Mutating an antibody Fv against a Sphingomonas YdeI/OmpD-associated family protein

The Fv covers a surface of the Sphingomonas YdeI/OmpD-associated protein formed by its N-terminal segment, a pair of strands joined by a glycine turn, and a nearby basic stretch. Every structure and outcome here is computed, and none comes from an assay.

Target sequence: MPDASFEIALPFDQKTVFGRTRAPVLVTINGHSWRSTVTTIGGTPWLPLRQSNREAAGVREGVAMEVTVTLDTAPRSVDPPEDLRAAIEAAGAWPAWKKLSFTHQREHVEAIEGAKKPETRARRIAKCVAMLSA

Starting Fv: VH: EVKLVESGGGLVQPGGSLSLSCAASGFTFSSFPMTWVRQPPGKALEWLALIFSKSGGETTEYSASVKGRFTISRDNSQSILYLQMNALRAEDSATYYCTRIGSDPNGMDYWGQGTTLTVSS VL: DIQMTQSPASLSVSVGETVTITCRATKNIDEELAWYQQKQGRSPQLLVYAASDLADGVPSRFSGSGSGTQFSLRINSLQSEDFGNYYCQHGYKFPLTFGGGTKLEIK

Computed backbone of the complex, before any changes:
């Protein structure tokens, strides 16, 4: 399922607040929370709002909403789900996985876990393993 | 399917004016910063202007090469991005691309096919 | 302003070879670097963002690396469809700037 893009501008300078233009954060809207990364467009902070999180938070275009963004200080590694882990190990790519940044590990896992159809999940796992084996 | 279609290019004399438009579909246009990038024949890409999304206050940024001559604007109700170009010069001759900027992926992730401007005397 | 210096300007290679294109920023841009591919007669397409993350649908033979001021795009086992122009671009602060491009030609 393609995640239709929907983005919001943030009212603070993440470089000043976090010391980096890309910072891991916990986002909360209407009581729904998820892990994400604040990014920049020319120095202006931005946050992606993917369809699954929009739906869970009840977000609608044109409706005012409160967004809470806090620094995500969780551990800097992500345990992959069992099917991804098995594919990584079968390809002999576990050392490459451990060398990925937390952000890259999380993005792979989220893309894979966000797949609603089995064939999409399998394709995303294969893409991840192929990238690790290069 | 995200789609961006530029139009309005043509032949203009130096000092003239021209307005480009870009019809957007397949995404929530008002929630994305939009930008114009040009490419003279056989040369590199050049960023020209950006207009922020509705949530970003629709503020604008310009490259030094076009500031004061070009104006970027957007109509969120019709999902159209505009570029008004005044005081055109020969060096403005290029293909002009409409593109959006996303945060995930963080970059110019969709581009139109381009529209061509030729400025000649 | 931050300028992007891209090298080489052109490269003539055979299918199956591995190539590396570099991009240097005049000031630190953290990892706010994107790579674009433009095939002859076509619009640019995003390949890599955040220095090392592949855009959807981009083959794994492409990889990006670097941070700060030094960045690279690597293409392993070059395919015939990879020929064209490659541009880096930073998103760190305005103005946004592109590198001068690298033309990748078939030998």
């Amino acid at each position: 399922m393609p995640d239709a893009s929907f983005e919001i501008a943030l009212p603070f300078d993440q470089k000043t607040v976090f010391g980096r233009t890309r910072a891991p954060v916990l986002v909360t809207i209407n009581g729904h929370s998820w892990r994400s990364t604040v990014t920049t467009i020319g120095g202006t902070p931005w946050l992606p709002l993917r369809q699954s999180n929009r739906e869970a938070a009840g977000v609608r275009e044109g409706v005012a909403m409160e967004v809470t963004v806090t620094l995500d200080t969780a551990p800097r590694s992500v345990d992959p789900p069992e099917d991804l882990r098995a594919a990584i190990e079968a390809a002999g790519a576990w050392p490459a996985w451990k060398k990925l940044s937390f952000t890259h590990q999380r993005e792979h896992v989220e893309a894979i876990e966000g797949a609603k159809k089995p064939e999409t999940r399998a394709r995303r796992i294969a893409k991840c393993v192929a990238m690790l084996s290069a | 399917e995200v789609k961006l279609v530029e139009s309005g290019g043509g032949l203009v004399q130096p000092g003239g004016s021209l307005s480009l438009s870009c019809a957007a579909s397949g995404f929530t246009f008002s929630s994305f910063p939009m930008t114009w990038v040009r490419q003279p024949p056989g040369k590199a890409l050049e960023w020209l202007a950006l207009i922020f999304s509705k949530s970003g206050g629709e503020t604008t940024e310009y490259s030094a090469s076009v500031k004061g001559r070009f104006t970027i604007s957007r109509d969120n109700s019709q999902s159209i991005l505009y570029l008004q170009m005044n005081a055109l010069r020969a060096e403005d001759s290029a293909t002009y691309y409409c593109t959006r900027i996303g945060s995930d992926p963080n970059g110019m992730d969709y581009w139109g096919q381009g529209t061509t401007l030729t400025v000649s005397s | 302003d931050i300028q992007m210096t891209q090298s080489p300007a052109s490269l003539s290679v055979s299918v199956g070879e591995t190539v590396t294109i570099t991009c240097r920023a005049t000031k630190n841009i953290d990892e706010e670097l994107a790579w674009y591919q433009q095939k002859q007669g076509r619009s640019p397409q995003l390949l890599v963002y955040a220095a090392s993350d592949l855009a959807d649908g981009v083959p794994s033979r492409f990889s990006g690396s670097g941070s700060g001021t030094q960045f690279s795009l690597r293409i392993n086992s070059l395919q015939s469809e990879d020929f064209g122009n490659y541009y880096c671009q930073h998103g760190y602060k305005f103005p946004l700037t592109f590198g001068g491009g690298t033309k990748l030609e078939i030998k």

Antibody residues are marked HC (heavy chain) or LC (light chain) and numbered sequentially along each chain. Unmarked residues are the target's. Each round is compared with the template, the best design so far.

Round 1 combines HC G102L with LC D30S, D53A and Y92L, and predicted affinity falls sharply. The variant cannot be placed reliably on the target. In the template, LC Asp30 forms a salt bridge with Lys15, and LC Tyr92 hydrogen bonds to it, while the other two positions make only glancing contact. Removing both lysine partners may be costly, but no mutation is isolated.

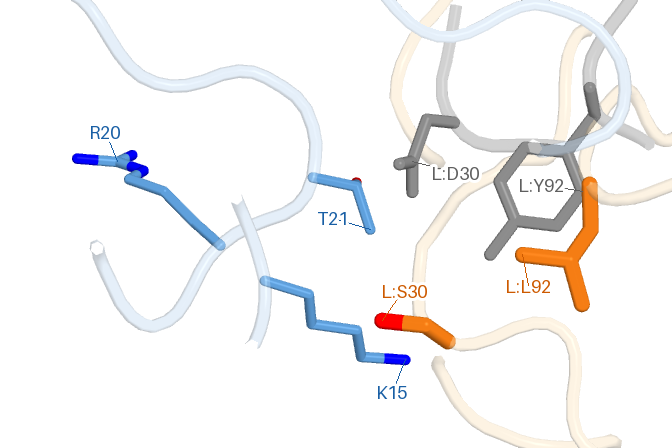
LC Y92L and D30S near Lys15, Arg20 and Thr21, with old side chains gray, new ones orange and target residues blue. These views use one predicted model apiece and draw its polar contacts as dashes; the text counts only contacts that most of the models share.

Round 2 takes HC G102L alone, and the variant is predicted to bind more weakly. The CDR-H3 glycine just brushes Glu7, and the leucine version has no dependable pose. A purely hydrophobic side chain may be a poor match for these polar surroundings.

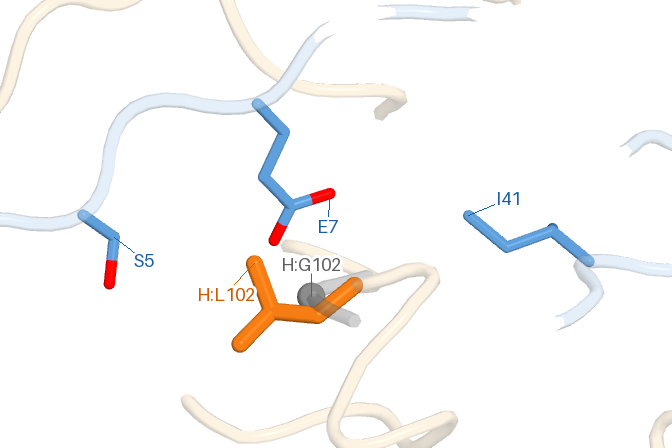
HC G102L near Ser5, Glu7 and Ile41, with the variant laid onto the template's pose.

Round 3 pairs HC S31D with S103F, and the computed result is parity with the template. HC Phe103 trades the serine's backbone hydrogen bond to Glu7 for packing against Glu7, Ile41, Trp46 and Pro48. However, HC Asp31 sits near the like-charged Glu61, HC Asp104 approaches Glu107, and HC Asn106 loses its bond to Thr40. Gains and costs may cancel, and neither mutation is kept.

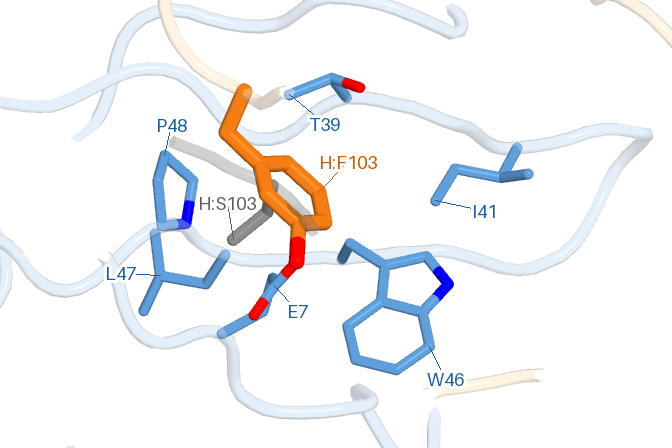
HC S103F among Glu7, Thr39, Ile41, Trp46 and Pro48.

In round 4, the sequence containing LC E32T is modelled to bind about as tightly as before. The CDR-L1 glutamate hydrogen bonds to Thr21 and lies against Arg22 and Thr40, whereas threonine only rests on Thr21. The longer reach appears dispensable here, and the template stands.

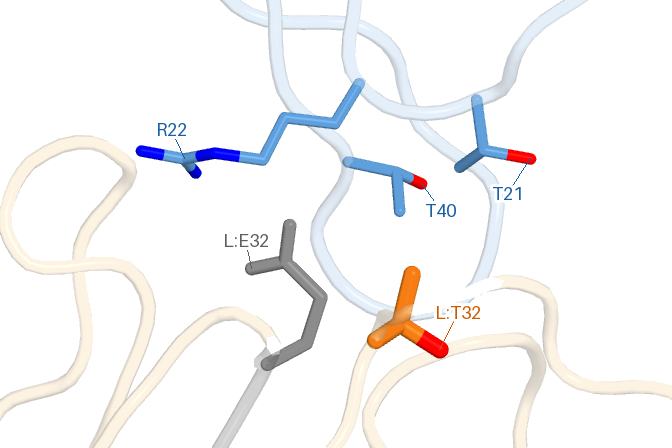
LC E32T beside Thr21, Arg22 and Thr40.

Round 5 brings HC F52Y, I101Y and G107A with LC S52D, and modelling suggests poorer binding. No pose is trustworthy. HC Phe52 normally lies against Thr44 and Trp46, and HC Ile101 against Ile41, while the other two positions lack a consistent contact. The larger, more polar tyrosines might crowd this patch, though any of the mutations could be responsible.

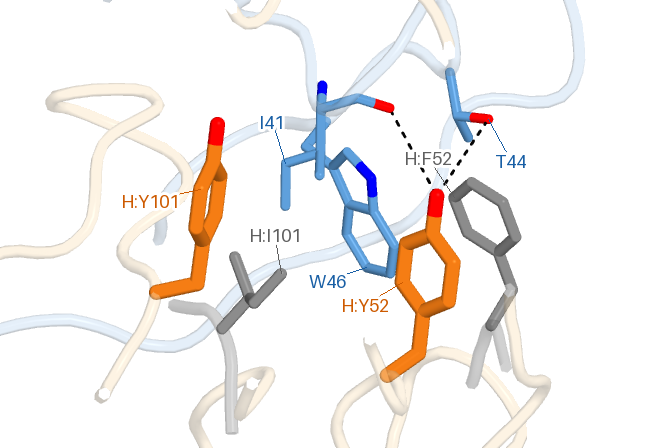
HC F52Y and I101Y near Ile41, Thr44 and Trp46.

In round 6, HC G26I, S55R, G102R and S103F together enhance predicted affinity. HC Ser55 had hydrogen bonded to the Ala9 backbone. Arginine instead bonds to the Ser5 backbone, leans on Phe6 and pairs with Glu61. HC Phe103 covers Glu7, Ile41 and Trp46, and its backbone bonds to Thr39. HC Arg102 pairs with Glu107, albeit near the like-charged Arg50. HC Ile26 only grazes Asp3, but HC Phe27 and Thr28 now engage that residue. The credit cannot be divided, and all four mutations enter the template.

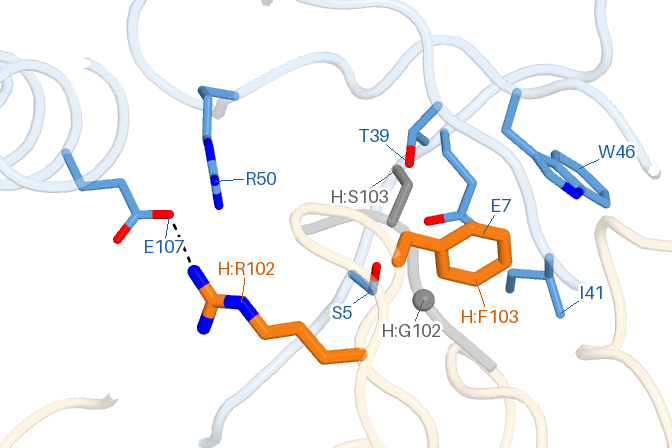
HC S103F and G102R with Glu7, Thr39, Ile41, Trp46, Arg50 and Glu107.

Round 7 combines HC L50N and R55H, and the variant is expected to bind far more weakly. Its position on the target is unresolved. Histidine is shorter than arginine and mostly uncharged, so it probably cannot preserve the Glu61 salt bridge. Replacing HC Leu50, which skims Ile41, may also contribute.

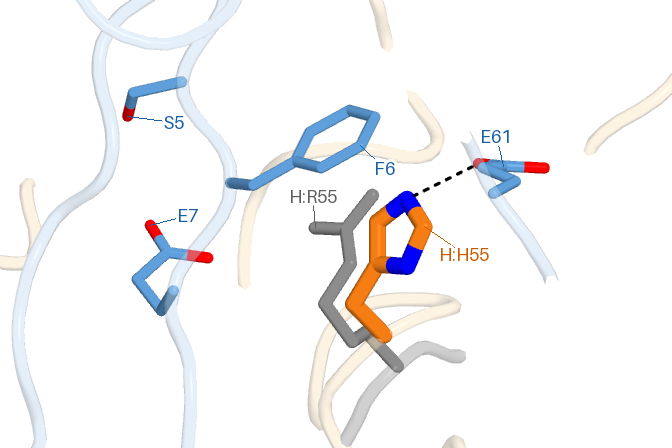
HC R55H near Ser5, Phe6, Glu7 and Glu61.

Round 8 examines HC S53N, and the prediction is a gain over the template. The CDR-H2 serine scarcely reaches Glu7, while the longer asparagine hydrogen bonds to it. HC Arg55 adds a salt bridge to the same glutamate, and LC Asp30 settles against Lys15. Better pairing of the Glu7 carboxylate is the likely benefit. This variant becomes the template.

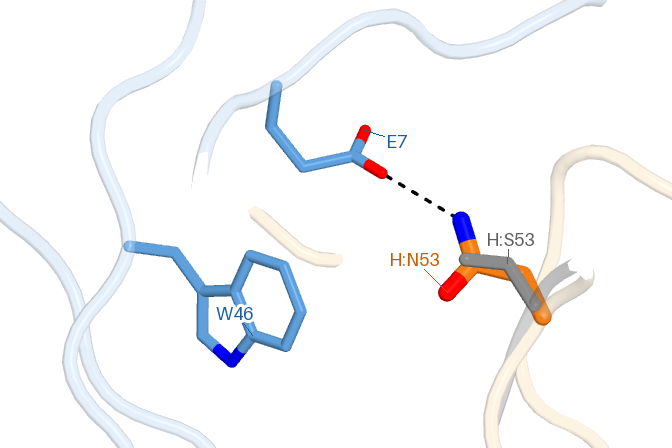
HC S53N beside Glu7 and Trp46.

In round 9, the sequence containing HC F52W and R55S is predicted to bind much more loosely. Tryptophan meets Ile41, Thr44 and Trp46 just as phenylalanine does. Serine, however, gives up the salt bridges to Glu7 and Glu61 and the contacts with Ser5 and Phe6, merely brushing Glu7 and Trp46. This points toward the lost arginine without clearing the tryptophan.

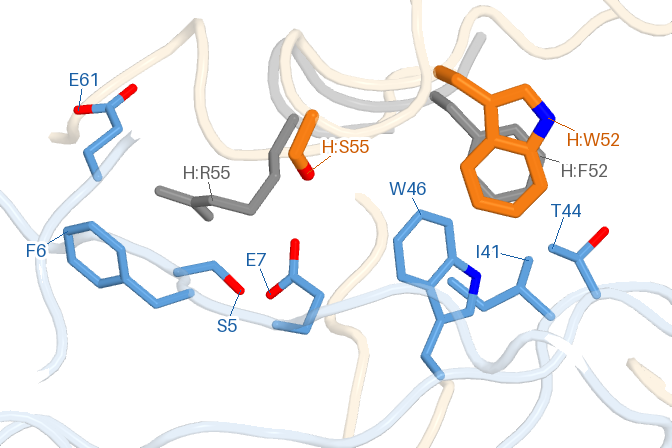
HC F52W and R55S with Ser5, Phe6, Glu7, Ile41, Thr44, Trp46 and Glu61.

Round 10 applies HC F32G and R102E, and the calculation suggests much poorer binding. No convincing complex emerges. Glycine removes the CDR-H1 ring lying along Asp3, Ala4 and Ser5. HC Arg102 by now only grazes Glu107, but a glutamate there could be repelled. Either mutation might explain the loss.

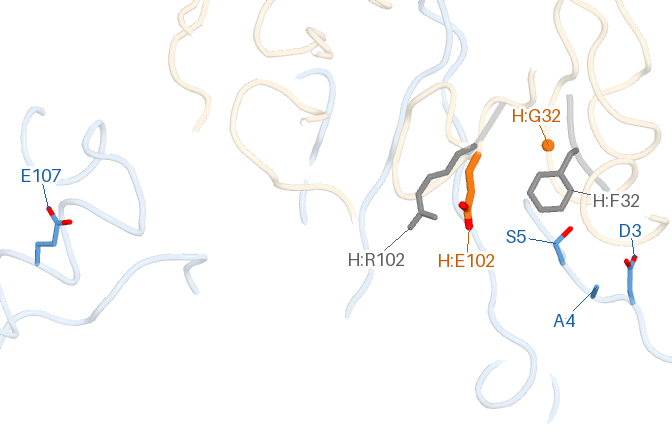
HC F32G and R102E near Asp3, Ala4, Ser5 and Glu107.

In round 11, HC F52G with LC D53Q greatly reduces predicted affinity. Glycine abandons Ile41, Thr44 and Trp46, and glutamine loses the hydrogen bond from LC Asp53 to Ser101. CDR-H3 also lets go of Arg22, although HC Arg102 finds Asp3. The space left by the ring is a plausible cause, but its share is unknown.

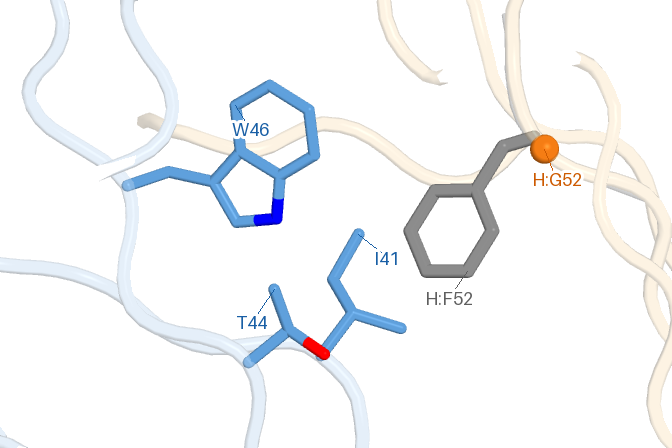
HC F52G beside Ile41, Thr44 and Trp46.

Round 12 joins HC F52I to LC D30L, K93N and F94Y, and the variant is modelled to bind far more weakly. With no reliable pose, only the old contacts offer clues. Isoleucine replaces the ring against Trp46, and leucine cannot reproduce the bonds from LC Asp30 to Lys15 and Thr21. In CDR-L3, LC Phe94 rests on Ile41 and Gly42, and LC Lys93 skims the glycine turn. The individual effects remain unseparated.

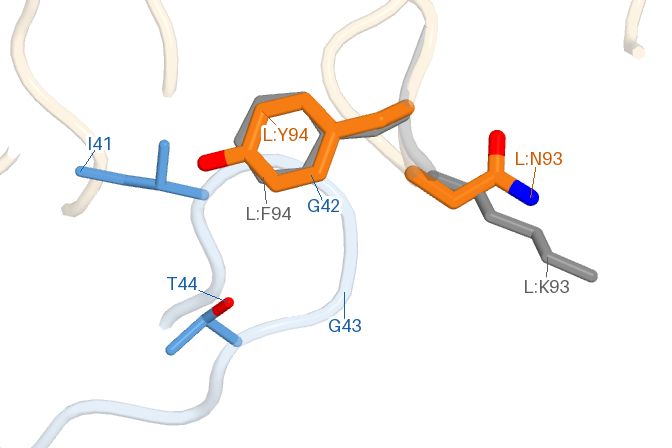
LC F94Y and K93N near Ile41, Gly42, Gly43 and Thr44, with the variant laid onto the template's pose.

Round 13 examines HC F103R, and the computed result is a large loss. The variant has no settled placement. Phenylalanine lies against Ile41 and Trp46 as well as Glu7, so this site probably accommodates a charged group poorly despite the nearby acid.

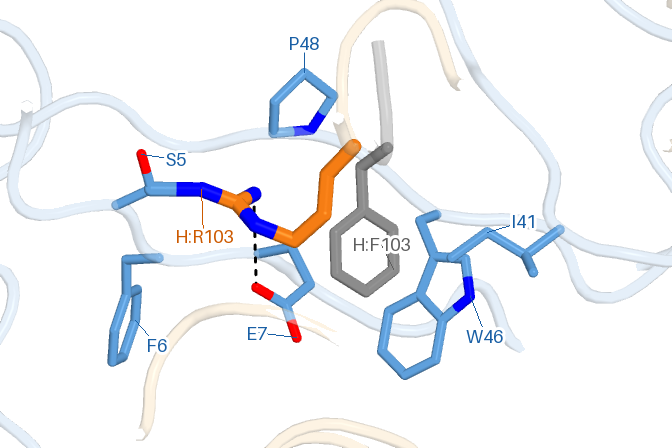
HC F103R near Glu7, Ile41, Trp46 and Pro48.

In round 14, the sequence containing HC S31D and P105Q is predicted to bind more tightly. Aspartate keeps the serine's packing and hydrogen bond at Ser5, while glutamine touches Arg22 less than proline does. HC Asp104 swaps its Arg22 salt bridge for a backbone hydrogen bond and leaves Thr39, while HC Asn106 closes on Thr40 and HC Arg55 on Glu7. Removing proline may let CDR-H3 readjust, but the contacts do not clearly explain the gain. Both mutations join the template.

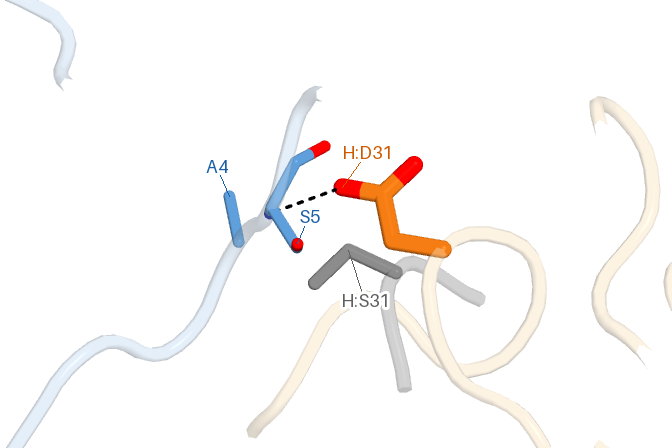
HC S31D beside Ala4 and Ser5.

Round 15 makes LC D30I, and modelling suggests much poorer binding. Aspartate pairs with Lys15 and hydrogen bonds to both the backbone and side chain of Thr21, whereas isoleucine only leans on Arg20. Across the interface, HC Asn53 also loses its bond to Glu7. This single mutation implies that the position depends on polar bonding, consistent with the earlier serine and leucine variants.

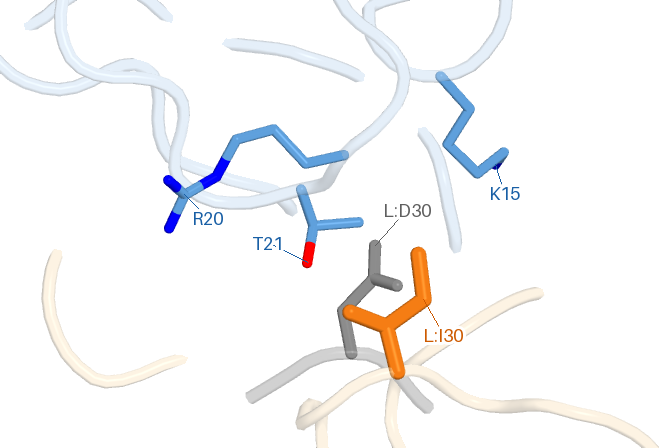
LC D30I near Lys15, Arg20 and Thr21.

The best design is the round 14 variant, carrying HC G26I, S31D, S53N, S55R, G102R, S103F and P105Q with an unchanged LC. Its interface is confidently modelled, and it is predicted to bind far better than the start.

Final Fv: VH: EVKLVESGGGLVQPGGSLSLSCAASIFTFSDFPMTWVRQPPGKALEWLALIFNKRGGETTEYSASVKGRFTISRDNSQSILYLQMNALRAEDSATYYCTRIRFDQNGMDYWGQGTTLTVSS VL: DIQMTQSPASLSVSVGETVTITCRATKNIDEELAWYQQKQGRSPQLLVYAASDLADGVPSRFSGSGSGTQFSLRINSLQSEDFGNYYCQHGYKFPLTFGGGTKLEIK

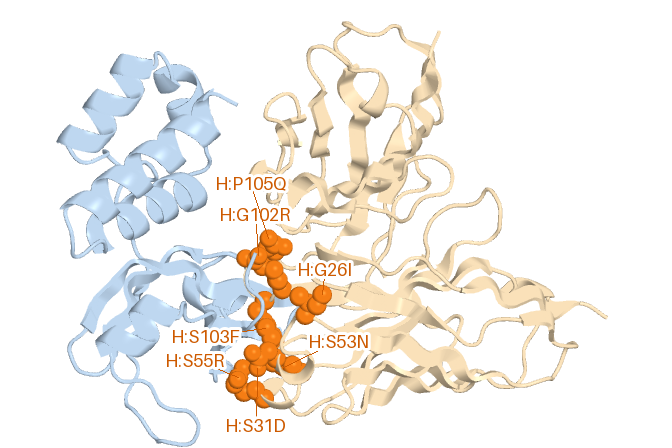
The final complex, with the target pale blue, the Fv pale orange and side chains that differ from the start as orange spheres.

For this target, the predictions favor phenylalanines at HC 52 and 103 over Ile41 and Trp46, asparagine at HC 53 for Glu7, arginine at HC 55 for Glu7 and Glu61, and aspartate at LC 30 for Lys15 and Thr21. HC Thr28 and Phe32 hold the N-terminal segment, while the CDR-L3 backbone bonds to Gly42 and Gly43. LC 32 appears more tolerant. Single mutations support HC Asn53 and argue against leucine at HC 102, arginine at HC 103 and isoleucine at LC 30. Replacing HC Phe52 or Arg55 also looks best avoided, though that evidence comes only from combined mutations.